# Tuning a minibinder against a bacterial SnoaL-like protein

The starting design was a 77-residue minibinder that laid two helices against its target, a bacterial SnoaL-like domain-containing protein.

Target sequence: MTVTRTDLDRIIDEFVAAFNESEPGLDRVMSFFAEDARYLPGHEPERRGIAAIRAEFAPQFAGRHGAMTFDVYDKVIDDERRRATIRWACRLDLTGAHGRRAMPALRWFARLRYRGRMQWHGLDVFHFDTEGRITGKFTYATFRLPLMAPDRSGVS

Starting binder: SQELEEAKETVIEVARTSSDNIAAYFAVAIVKRFFLDSEDLPELKDLYISYIENMLENGTGFGRDLFEEVLELLRAK

Folding the sequences together gives this model.
């Protein structure tokens, strides 16, 4: 049985929704990966296998990077090759309790430079097996100065 | 200001305790943006030269461009 484009579209939406659940989402996010999946977290080295991938995600889901919300605004799906690409904005909130849980240097940088809320853009390339499990997730992002920007989406 | 004083204490602590390239990146970014022309720079200069040299040698490579830039700026002070 080979996953369809509609299946991959749904899998990606469910994966991103789990990513946006913060701490409770980690177990659900991990359930999408094949046992020997590859993950490039926007920098070297590549992680291999669910244990290494979970270890890389753990600080993020624990709030060490603030409260993260991913807004996917573009998808390209190739179901014949079982690959997809998403483009997203990551909105990061380091105010209040979210900031107190985060890495202190990140909290103070965001607070002083961006009033505690910032965003960046990125892209993930996904590889899938025939059952729709993620066998590869390759992240390329603008998480670098000066490409970060204030997030004004919640400002009234 | 109170916030800048706490940020200074934070970047000092990061340099003394952290080998995490993401933490280092933001600490170095704070030094560059807020402390290069500050009266507090003497307290930070030698610490951050040593820290950046260590991160360039032993880190993951994340933040290399910023680290090299700030190292050069600090050495010139």
């Amino acid at each position: 049985m080979t996953v369809t484009r509609t299946d991959l579209d749904r899998i990606i939406d469910e994966f991103v929704a789990a990513f946006n659940e913060s701490e409770p989402g980690l177990d659900r996010v991990m359930s999408f990966f094949a046992e020997d999946a590859r993950y490039l977290p926007g920098h070297e080295p590549e992680r291999r296998g669910i244990a290494a991938i979970r270890a890389e995600f753990a600080p993020q889901f624990a709030g060490r990077h603030g409260a993260m919300t991913f807004d996917v605004y573009d998808k390209v799906i190739d179901d014949e090759r079982r690959r997809a690409t998403i483009r997203w904005a990551c909105r990061l909130d380091l105010t209040g309790a979210h900031g107190r849980r985060a890495m202190p240097a990140l909290r103070w940088f965001a607070r002083l430079r961006y009033r505690g809320r910032m965003q960046w853009h990125g892209l993930d390339v996904f590889h899938f097996d025939t059952e729709g499990r993620i066998t590869g997730k390759f992240t390329y992002a603008t998480f670098r100065l000066p490409l970060m920007a204030p997030d004004r989406s919640g400002v009234s | 200001s109170q916030e800048l004083e706490e940020a200074k204490e934070t970047v000092i602590e990061v340099a003394r305790t952290s080998s995490d390239n993401i933490a280092a990146y933001f600490a170095v970014a704070i030094v560059k943006r807020f402390f290069l022309d500050s009266e507090d720079l003497p307290e930070l200069k030698d610490l951050y030269i040593s820290y950046i040299e260590n991160m360039l040698e032993n880190g993951t490579g994340f933040g290399r461009d910023l680290f090299e830039e700030v190292l050069e700026l600090l050495r010139a002070k």

The binder's first helix ran along the target's Trp108. Its second helix covered a hydrophobic stretch from the target's Ala105 to Leu112 and reached a loop containing Phe143, which the binder's Phe62 also touched. Every structure and outcome here came from prediction, with no binding ever measured.

## Tyrosine in place of Glu3

The binder's Glu3 rested on the target's Trp108 and formed a salt bridge with Arg111. With tyrosine there, the modelled interaction became much weaker. The ring only grazed the target's Trp108 and Leu112, and the binder's Arg33 lost its packing on Arg113. The mutation apparently gave up a charge pair for little in return.

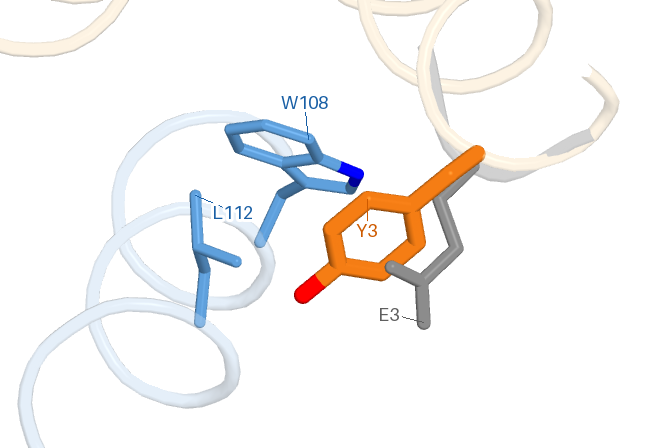
Tyrosine (new, orange) in place of Glu3 (old, gray) near the target's Trp108 and Leu112 (blue), with the old binder laid onto the new pose. Each close-up shows one of several predicted models, with close polar atoms joined by dashes; some don't hold up in repeat predictions, and the text doesn't count them.

## Leucine in place of Phe26

The binder's Phe26 touched the target's Ala105, Leu106, Phe109, Met118, Phe143 and Met148. Leucine weakened the modelled interaction sharply. It reached only Ala105, Leu106 and Phe109, and the binder's Thr10 came off Ala105. Leucine was probably too short to span this hydrophobic pocket.

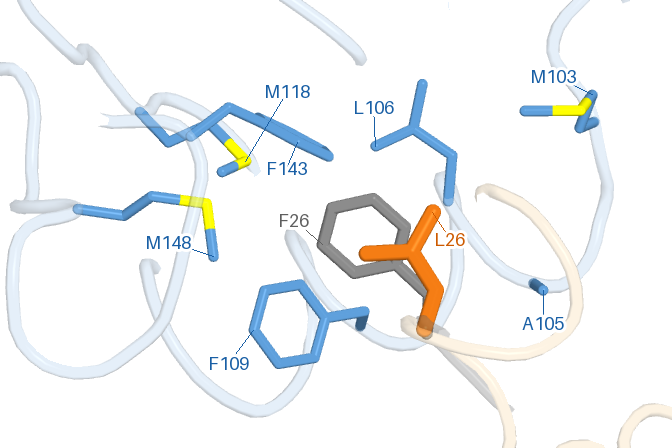
Leucine in place of Phe26, with target residues including Phe109, Met118, Phe143 and Met148.

## Glutamate in place of Ile22

The binder's Ile22 lay against the target's Phe143. Glutamate made the modelled interaction stronger, and this mutant became the best design so far.

Glu22 formed a salt bridge with the target's Arg64, hydrogen-bonded to His65 and packed on Met103. The binder's Asp20 also paired with Arg64, although Phe26 lost touch with Met118. The acid likely helped by engaging a polar loop that isoleucine had left unused.

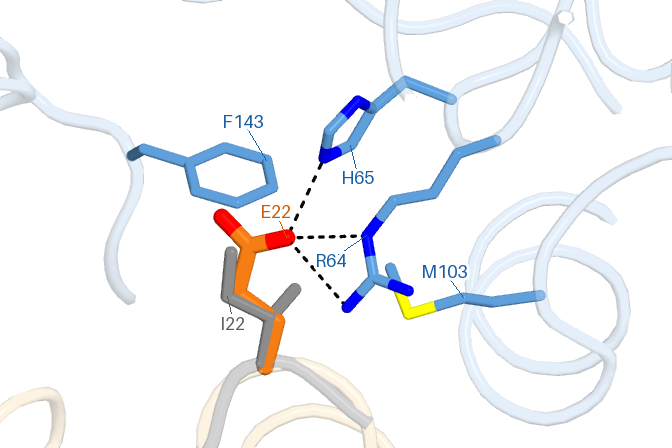
Glutamate in place of Ile22, with the target's Arg64, His65, Met103 and Phe143.

## Phenylalanine in place of Thr10, arginine in place of Ala29

The binder's Thr10 touched the target's Pro104, Ala105 and Trp108, hydrogen-bonding to the tryptophan, while Ala29 sat against Phe109. The double mutant's modelled interaction was far weaker than that of the best design so far. No reliable pose emerged, so there were no contacts to read. Either larger side chain might have crowded the interface, and arginine would have brought charge to a hydrophobic surface.

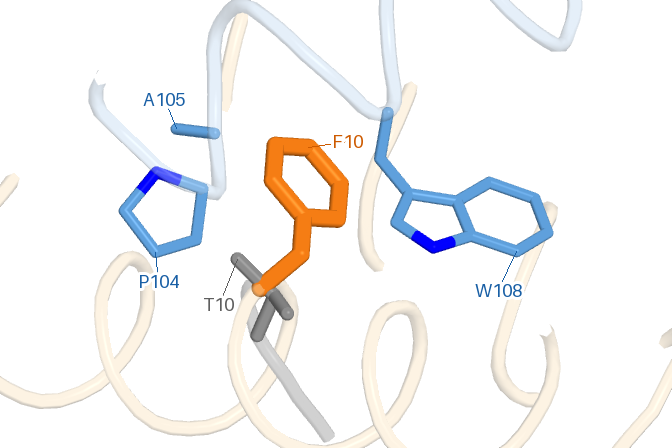
Phenylalanine in place of Thr10, with the target's Pro104, Ala105 and Trp108.

## Leucine in place of Glu6, serine in place of Ala27

The binder's Glu6 leaned on the target's Trp108, and Ala27 just brushed Ala105. Together these mutations gave a weaker modelled interaction. Both new residues kept the old contacts, which left the decline unexplained.

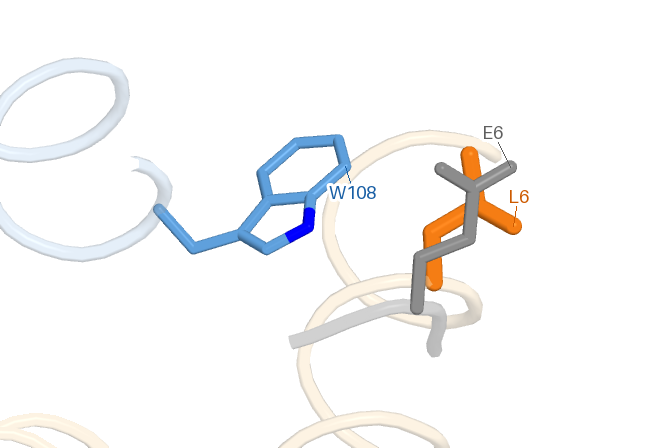
Leucine in place of Glu6, beside the target's Trp108.

## Leucine in place of Ala29

Here the binder's Ala29, which met the target's Phe109, changed alone. The modelled interaction stayed about the same, and alanine was kept.

Leucine still packed on Phe109. The binder's Tyr25 shifted its backbone hydrogen bond from the target's Leu145 to Phe143, and Thr10 lost its bond to Trp108. A larger nonpolar group seemed to fit, with some rearrangement but no net benefit.

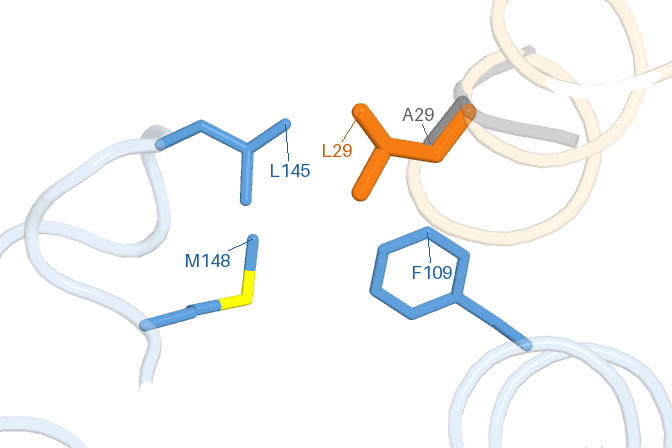
Leucine in place of Ala29, with the target's Phe109, Leu145 and Met148.

## Leucine in place of Glu3, serine in place of Ala27

This mutant changed the binder's Glu3, which paired with the target's Arg111, and Ala27, which skimmed Ala105. The modelled interaction weakened.

Leu3 packed on the target's Trp108 and Leu112 but could not form the salt bridge, and the binder's Ala7 left Trp108. The missing charge was a plausible cause, though Ser27 had now appeared in two weaker mutants and could have contributed.

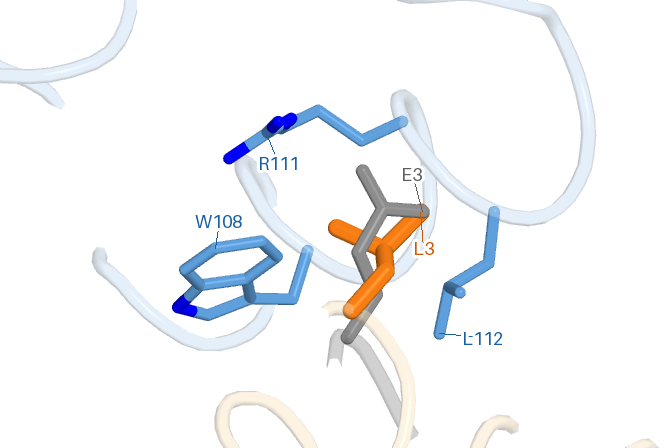
Leucine in place of Glu3, with the target's Trp108, Arg111 and Leu112.

## Leucine in place of Glu3, phenylalanine in place of Thr10

Both original binder residues made polar contacts, Glu3 with the target's Arg111 and Thr10 with Trp108. Replacing them left the modelled interaction weaker than in the best design so far.

Leu3 again covered the target's Trp108 and Leu112, and Phe10 packed on Pro104, Ala105 and Trp108, but both polar contacts were gone. Since Phe10 allowed a pose here, Arg29 may have contributed to the earlier loss of one, though the backgrounds differed.

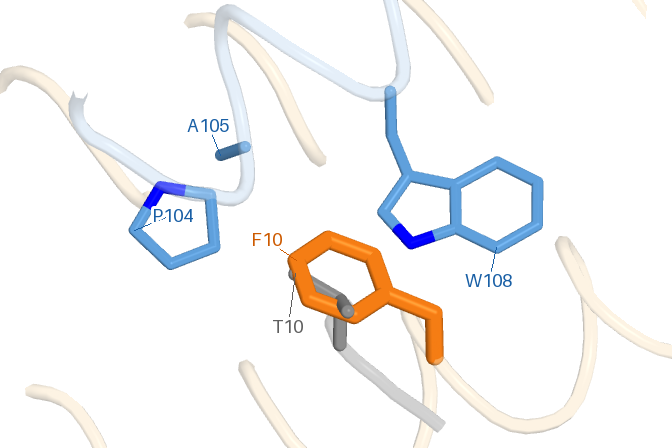
Phenylalanine in place of Thr10, shown with the target's Pro104, Ala105 and Trp108.

## Aspartate in place of Glu3, arginine in place of Glu6

The binder's Glu3 and Glu6 both touched the target's Trp108, with Glu3 also bridging to Arg111. This pair of mutations made little difference to the modelled interaction and was not carried forward.

Asp3 preserved the salt bridge and Arg6 stayed on Trp108, although the binder's Ala7 and Thr10 each lost a contact with that ring. The result suggested that the charge at position 3 mattered more than side-chain length.

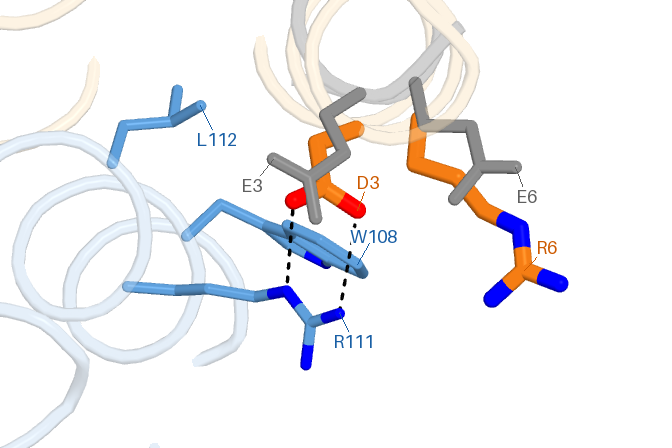
Aspartate in place of Glu3 and arginine in place of Glu6, with the target's Trp108, Arg111 and Leu112.

## Arginine in place of Glu6, threonine in place of Asp20

The binder's Glu6 lay on the target's Trp108, and Asp20, in a loop, paired with Arg64. A weaker modelled interaction followed.

Arg6 kept its packing, but Thr20 made no lasting contact and the binder's Glu22 also lost its bridge to Arg64. Because Arg6 had been tolerated alongside Asp3, removing the acid at position 20 was the likelier cause.

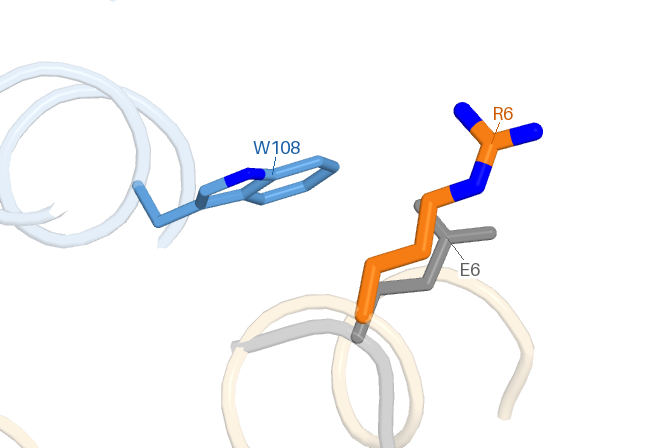
Arginine in place of Glu6, beside the target's Trp108.

## Isoleucine in place of Glu3, glutamine in place of Tyr25

The binder's Glu3 held the target's Arg111, while Tyr25 packed on Arg144 and hydrogen-bonded to the backbone of Leu145. The modelled interaction was drastically weaker, and the binder could not be placed with confidence. Losing a charge pair and an aromatic contact together may have been too much, but their effects could not be separated.

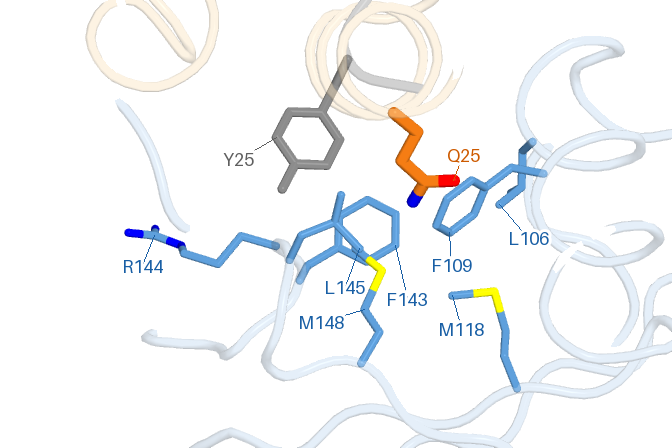
Glutamine in place of Tyr25, laid onto the earlier design's pose, with target residues including Phe143, Arg144 and Leu145.

## Lysine in place of Arg33

The binder's Arg33 packed against the target's Arg113, putting two positive charges close together. Lysine left the modelled interaction essentially unchanged and was not adopted. The packing disappeared but the like charges remained neighbours, so any repulsion presumably persisted.

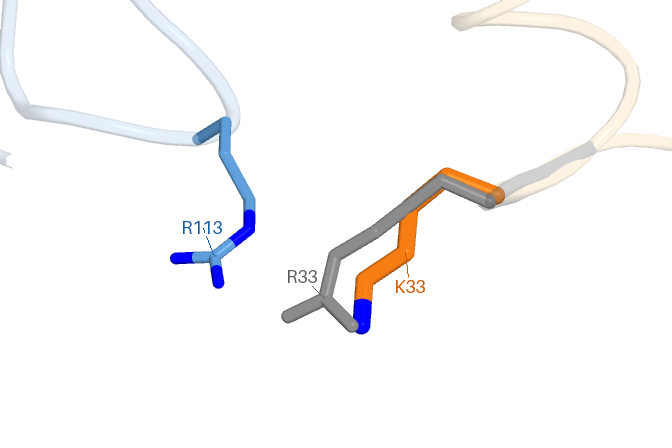
Lysine in place of Arg33, near the target's Arg113.

## Glutamate in place of Ala23 and of Arg33

The binder's Ala23 hardly reached the target's Met103 and Ala105, and Arg33 still faced Arg113. With both mutations the modelled interaction grew stronger, making this the best design so far, with Glu22 retained.

Glu23 packed on the target's Met103 and Ala105 and hydrogen-bonded to the Ala105 backbone. Glu33 turned the like-charge pairing with Arg113 into a salt bridge. Either could explain the gain, and neither was tested alone.

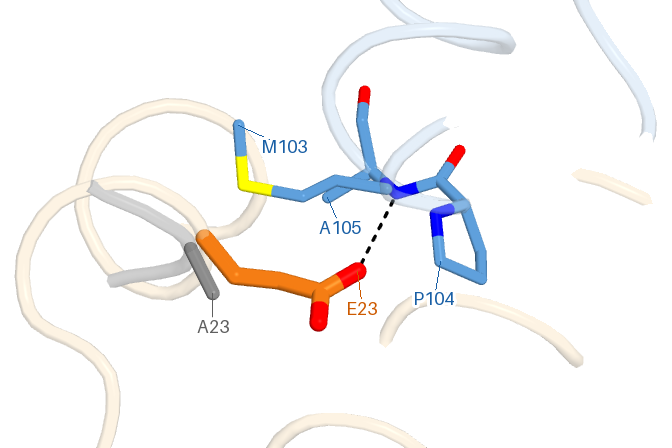
Glutamate in place of Ala23, with the target's Met103, Pro104 and Ala105.

## Leucine in place of Tyr25, methionine in place of Phe34

The binder's Tyr25 lay along the target's Arg144 and Leu145, bonding to the latter's backbone, and Phe34 covered Leu112. This mutant had a weaker modelled interaction than the new best design.

Met34 stayed on Leu112, but Leu25 packed only on Phe143, and the binder's Glu22 lost its bridge to Arg64. Losing tyrosine's reach and hydroxyl was a reasonable explanation, though methionine could have shared the cost.

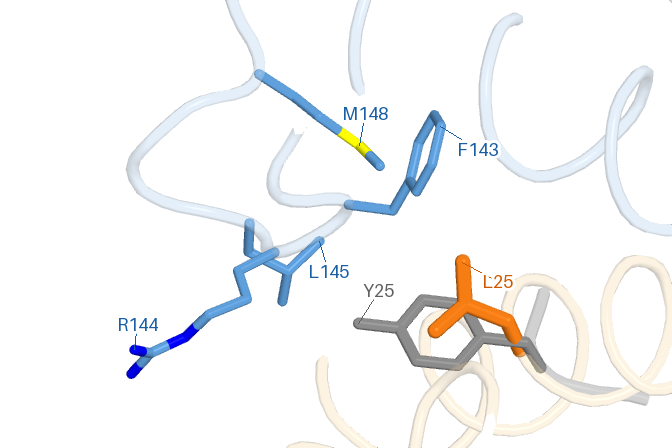
Leucine in place of Tyr25, with the target's Phe143, Arg144, Leu145 and Met148.

## Arginine in place of Glu22

The binder's Glu22 paired with the target's Arg64, bonded to His65 and packed on Met103 and Phe143, while also lying near the acidic Glu44. Reversing its charge weakened the modelled interaction.

Arg22 packed on His65 and Met103, but neither it nor the binder's Asp20 bridged to Arg64. Attraction to Arg64 apparently counted for more than any repulsion from Glu44.

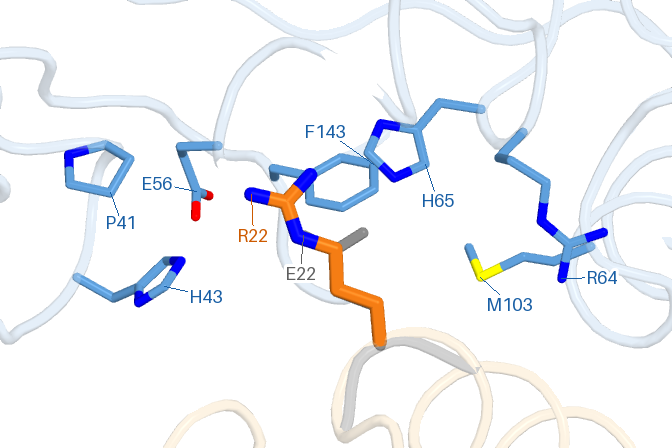
Arginine in place of Glu22, with target residues including Arg64, His65, Met103 and Phe143.

## Leucine in place of Asp20, methionine in place of Phe26

The binder's Asp20 bridged to the target's Arg64, and Phe26 filled the pocket between Ala105 and Met148. The modelled interaction came out weaker.

Met26 reached the same target residues as phenylalanine had. Leu20 found no stable partner, and the binder's Glu22 again lost Arg64. The resemblance to the Thr20 mutant pointed toward the missing acid, without showing that methionine was harmless.

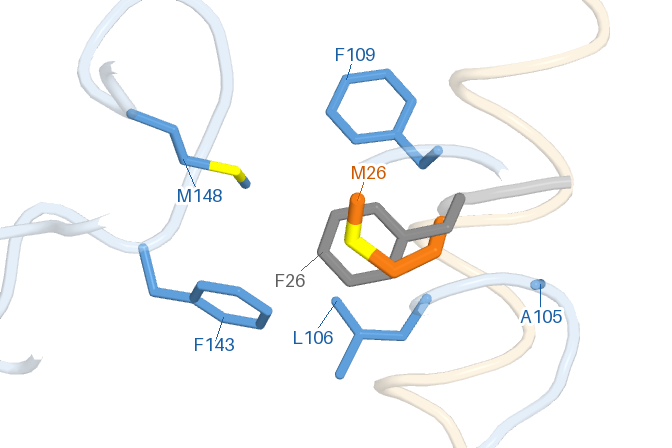
Methionine in place of Phe26, with the target's Ala105, Leu106, Phe109, Phe143 and Met148.

## Histidine in place of Glu23, tyrosine in place of Phe34

The binder's Glu23 touched the target's Met103 and bonded to the Ala105 backbone, while Phe34 rested on Leu112. The modelled interaction held roughly level, so the best design so far stayed.

His23 kept those contacts and added the target's Pro104, and Tyr34 added a hydrogen bond to the Leu112 backbone. Position 23 therefore seemed not to need a negative charge, and the extra contacts brought no clear gain.

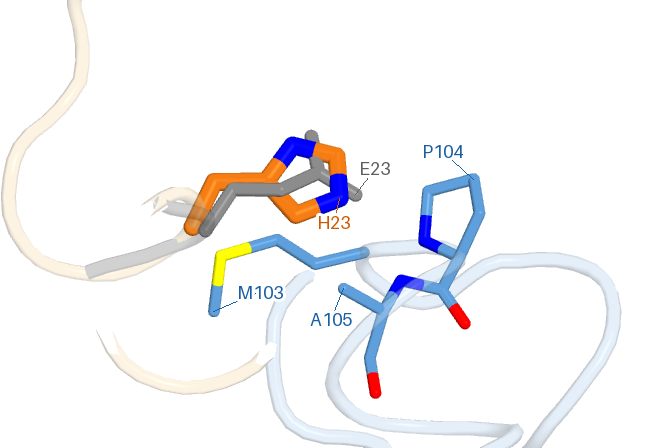
Histidine in place of Glu23, with the target's Met103, Pro104 and Ala105.

## Glutamate in place of Asp20

This mutation lengthened the binder's Asp20, a partner of the target's Arg64. There was no appreciable change in the modelled interaction, and aspartate was retained.

Glu20 kept the salt bridge, the binder's Glu22 lost its own, and Phe62 picked up the target's His43. One acid paired with Arg64 appeared sufficient here, whereas the Thr20 and Leu20 mutants had none.

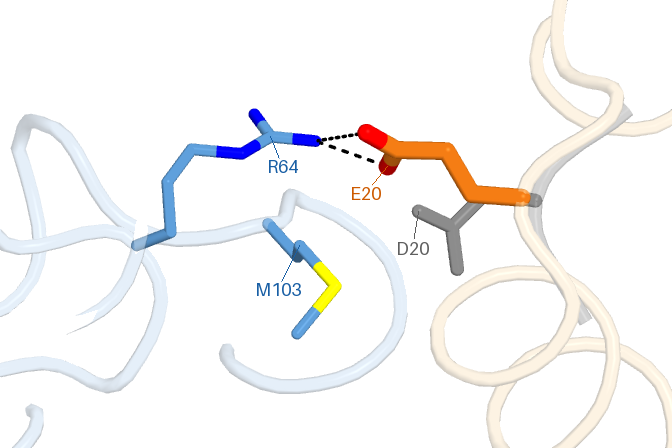
Glutamate in place of Asp20, with the target's Arg64 and Met103.

## The best design overall

The best design carried glutamate in place of Ile22, Ala23 and Arg33. Its modelled interaction was far stronger than the starting design's, and its interface was predicted with confidence.

Final binder: SQELEEAKETVIEVARTSSDNEEAYFAVAIVKEFFLDSEDLPELKDLYISYIENMLENGTGFGRDLFEEVLELLRAK

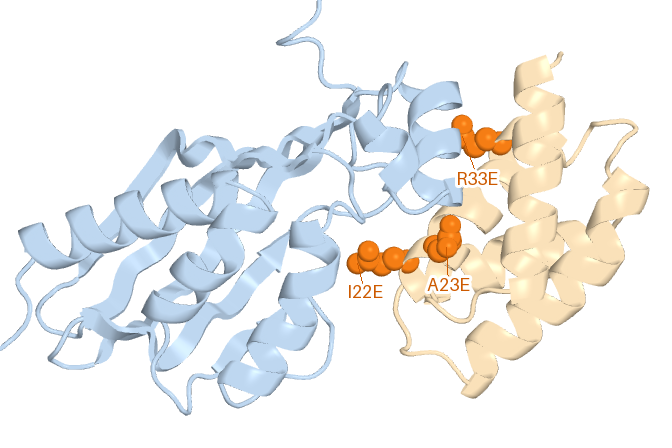
The whole final complex, with the target pale blue, the binder pale orange and the side chains that differ from the start as orange spheres.

## What this target wants from a binder

The predictions favored a hydrophobic centre bordered by acids. At the centre, binder position 26 did best with phenylalanine spanning the pocket around the target's Phe109, Phe143 and Met148, supported by Ile30 and by Phe34 or tyrosine on Leu112. Tyrosine was preferred at position 25 and threonine at 10, though their replacements came only in double mutants. Position 29 accepted alanine or leucine.

Around that centre, the predictions favored glutamate or aspartate at binder position 3 for the target's Arg111, and an acid at 20 plus glutamate at 22 for Arg64 and His65. Glutamate at 33, facing Arg113, was favored together with a residue at 23 able to hydrogen-bond to the Ala105 backbone.

The changes to avoid, by these predictions, were removing the acids at binder positions 3 and 20, placing a positive charge at 22, and shrinking Phe26 to leucine. No mutant that added hydrophobic bulk at the edges strengthened the modelled interaction.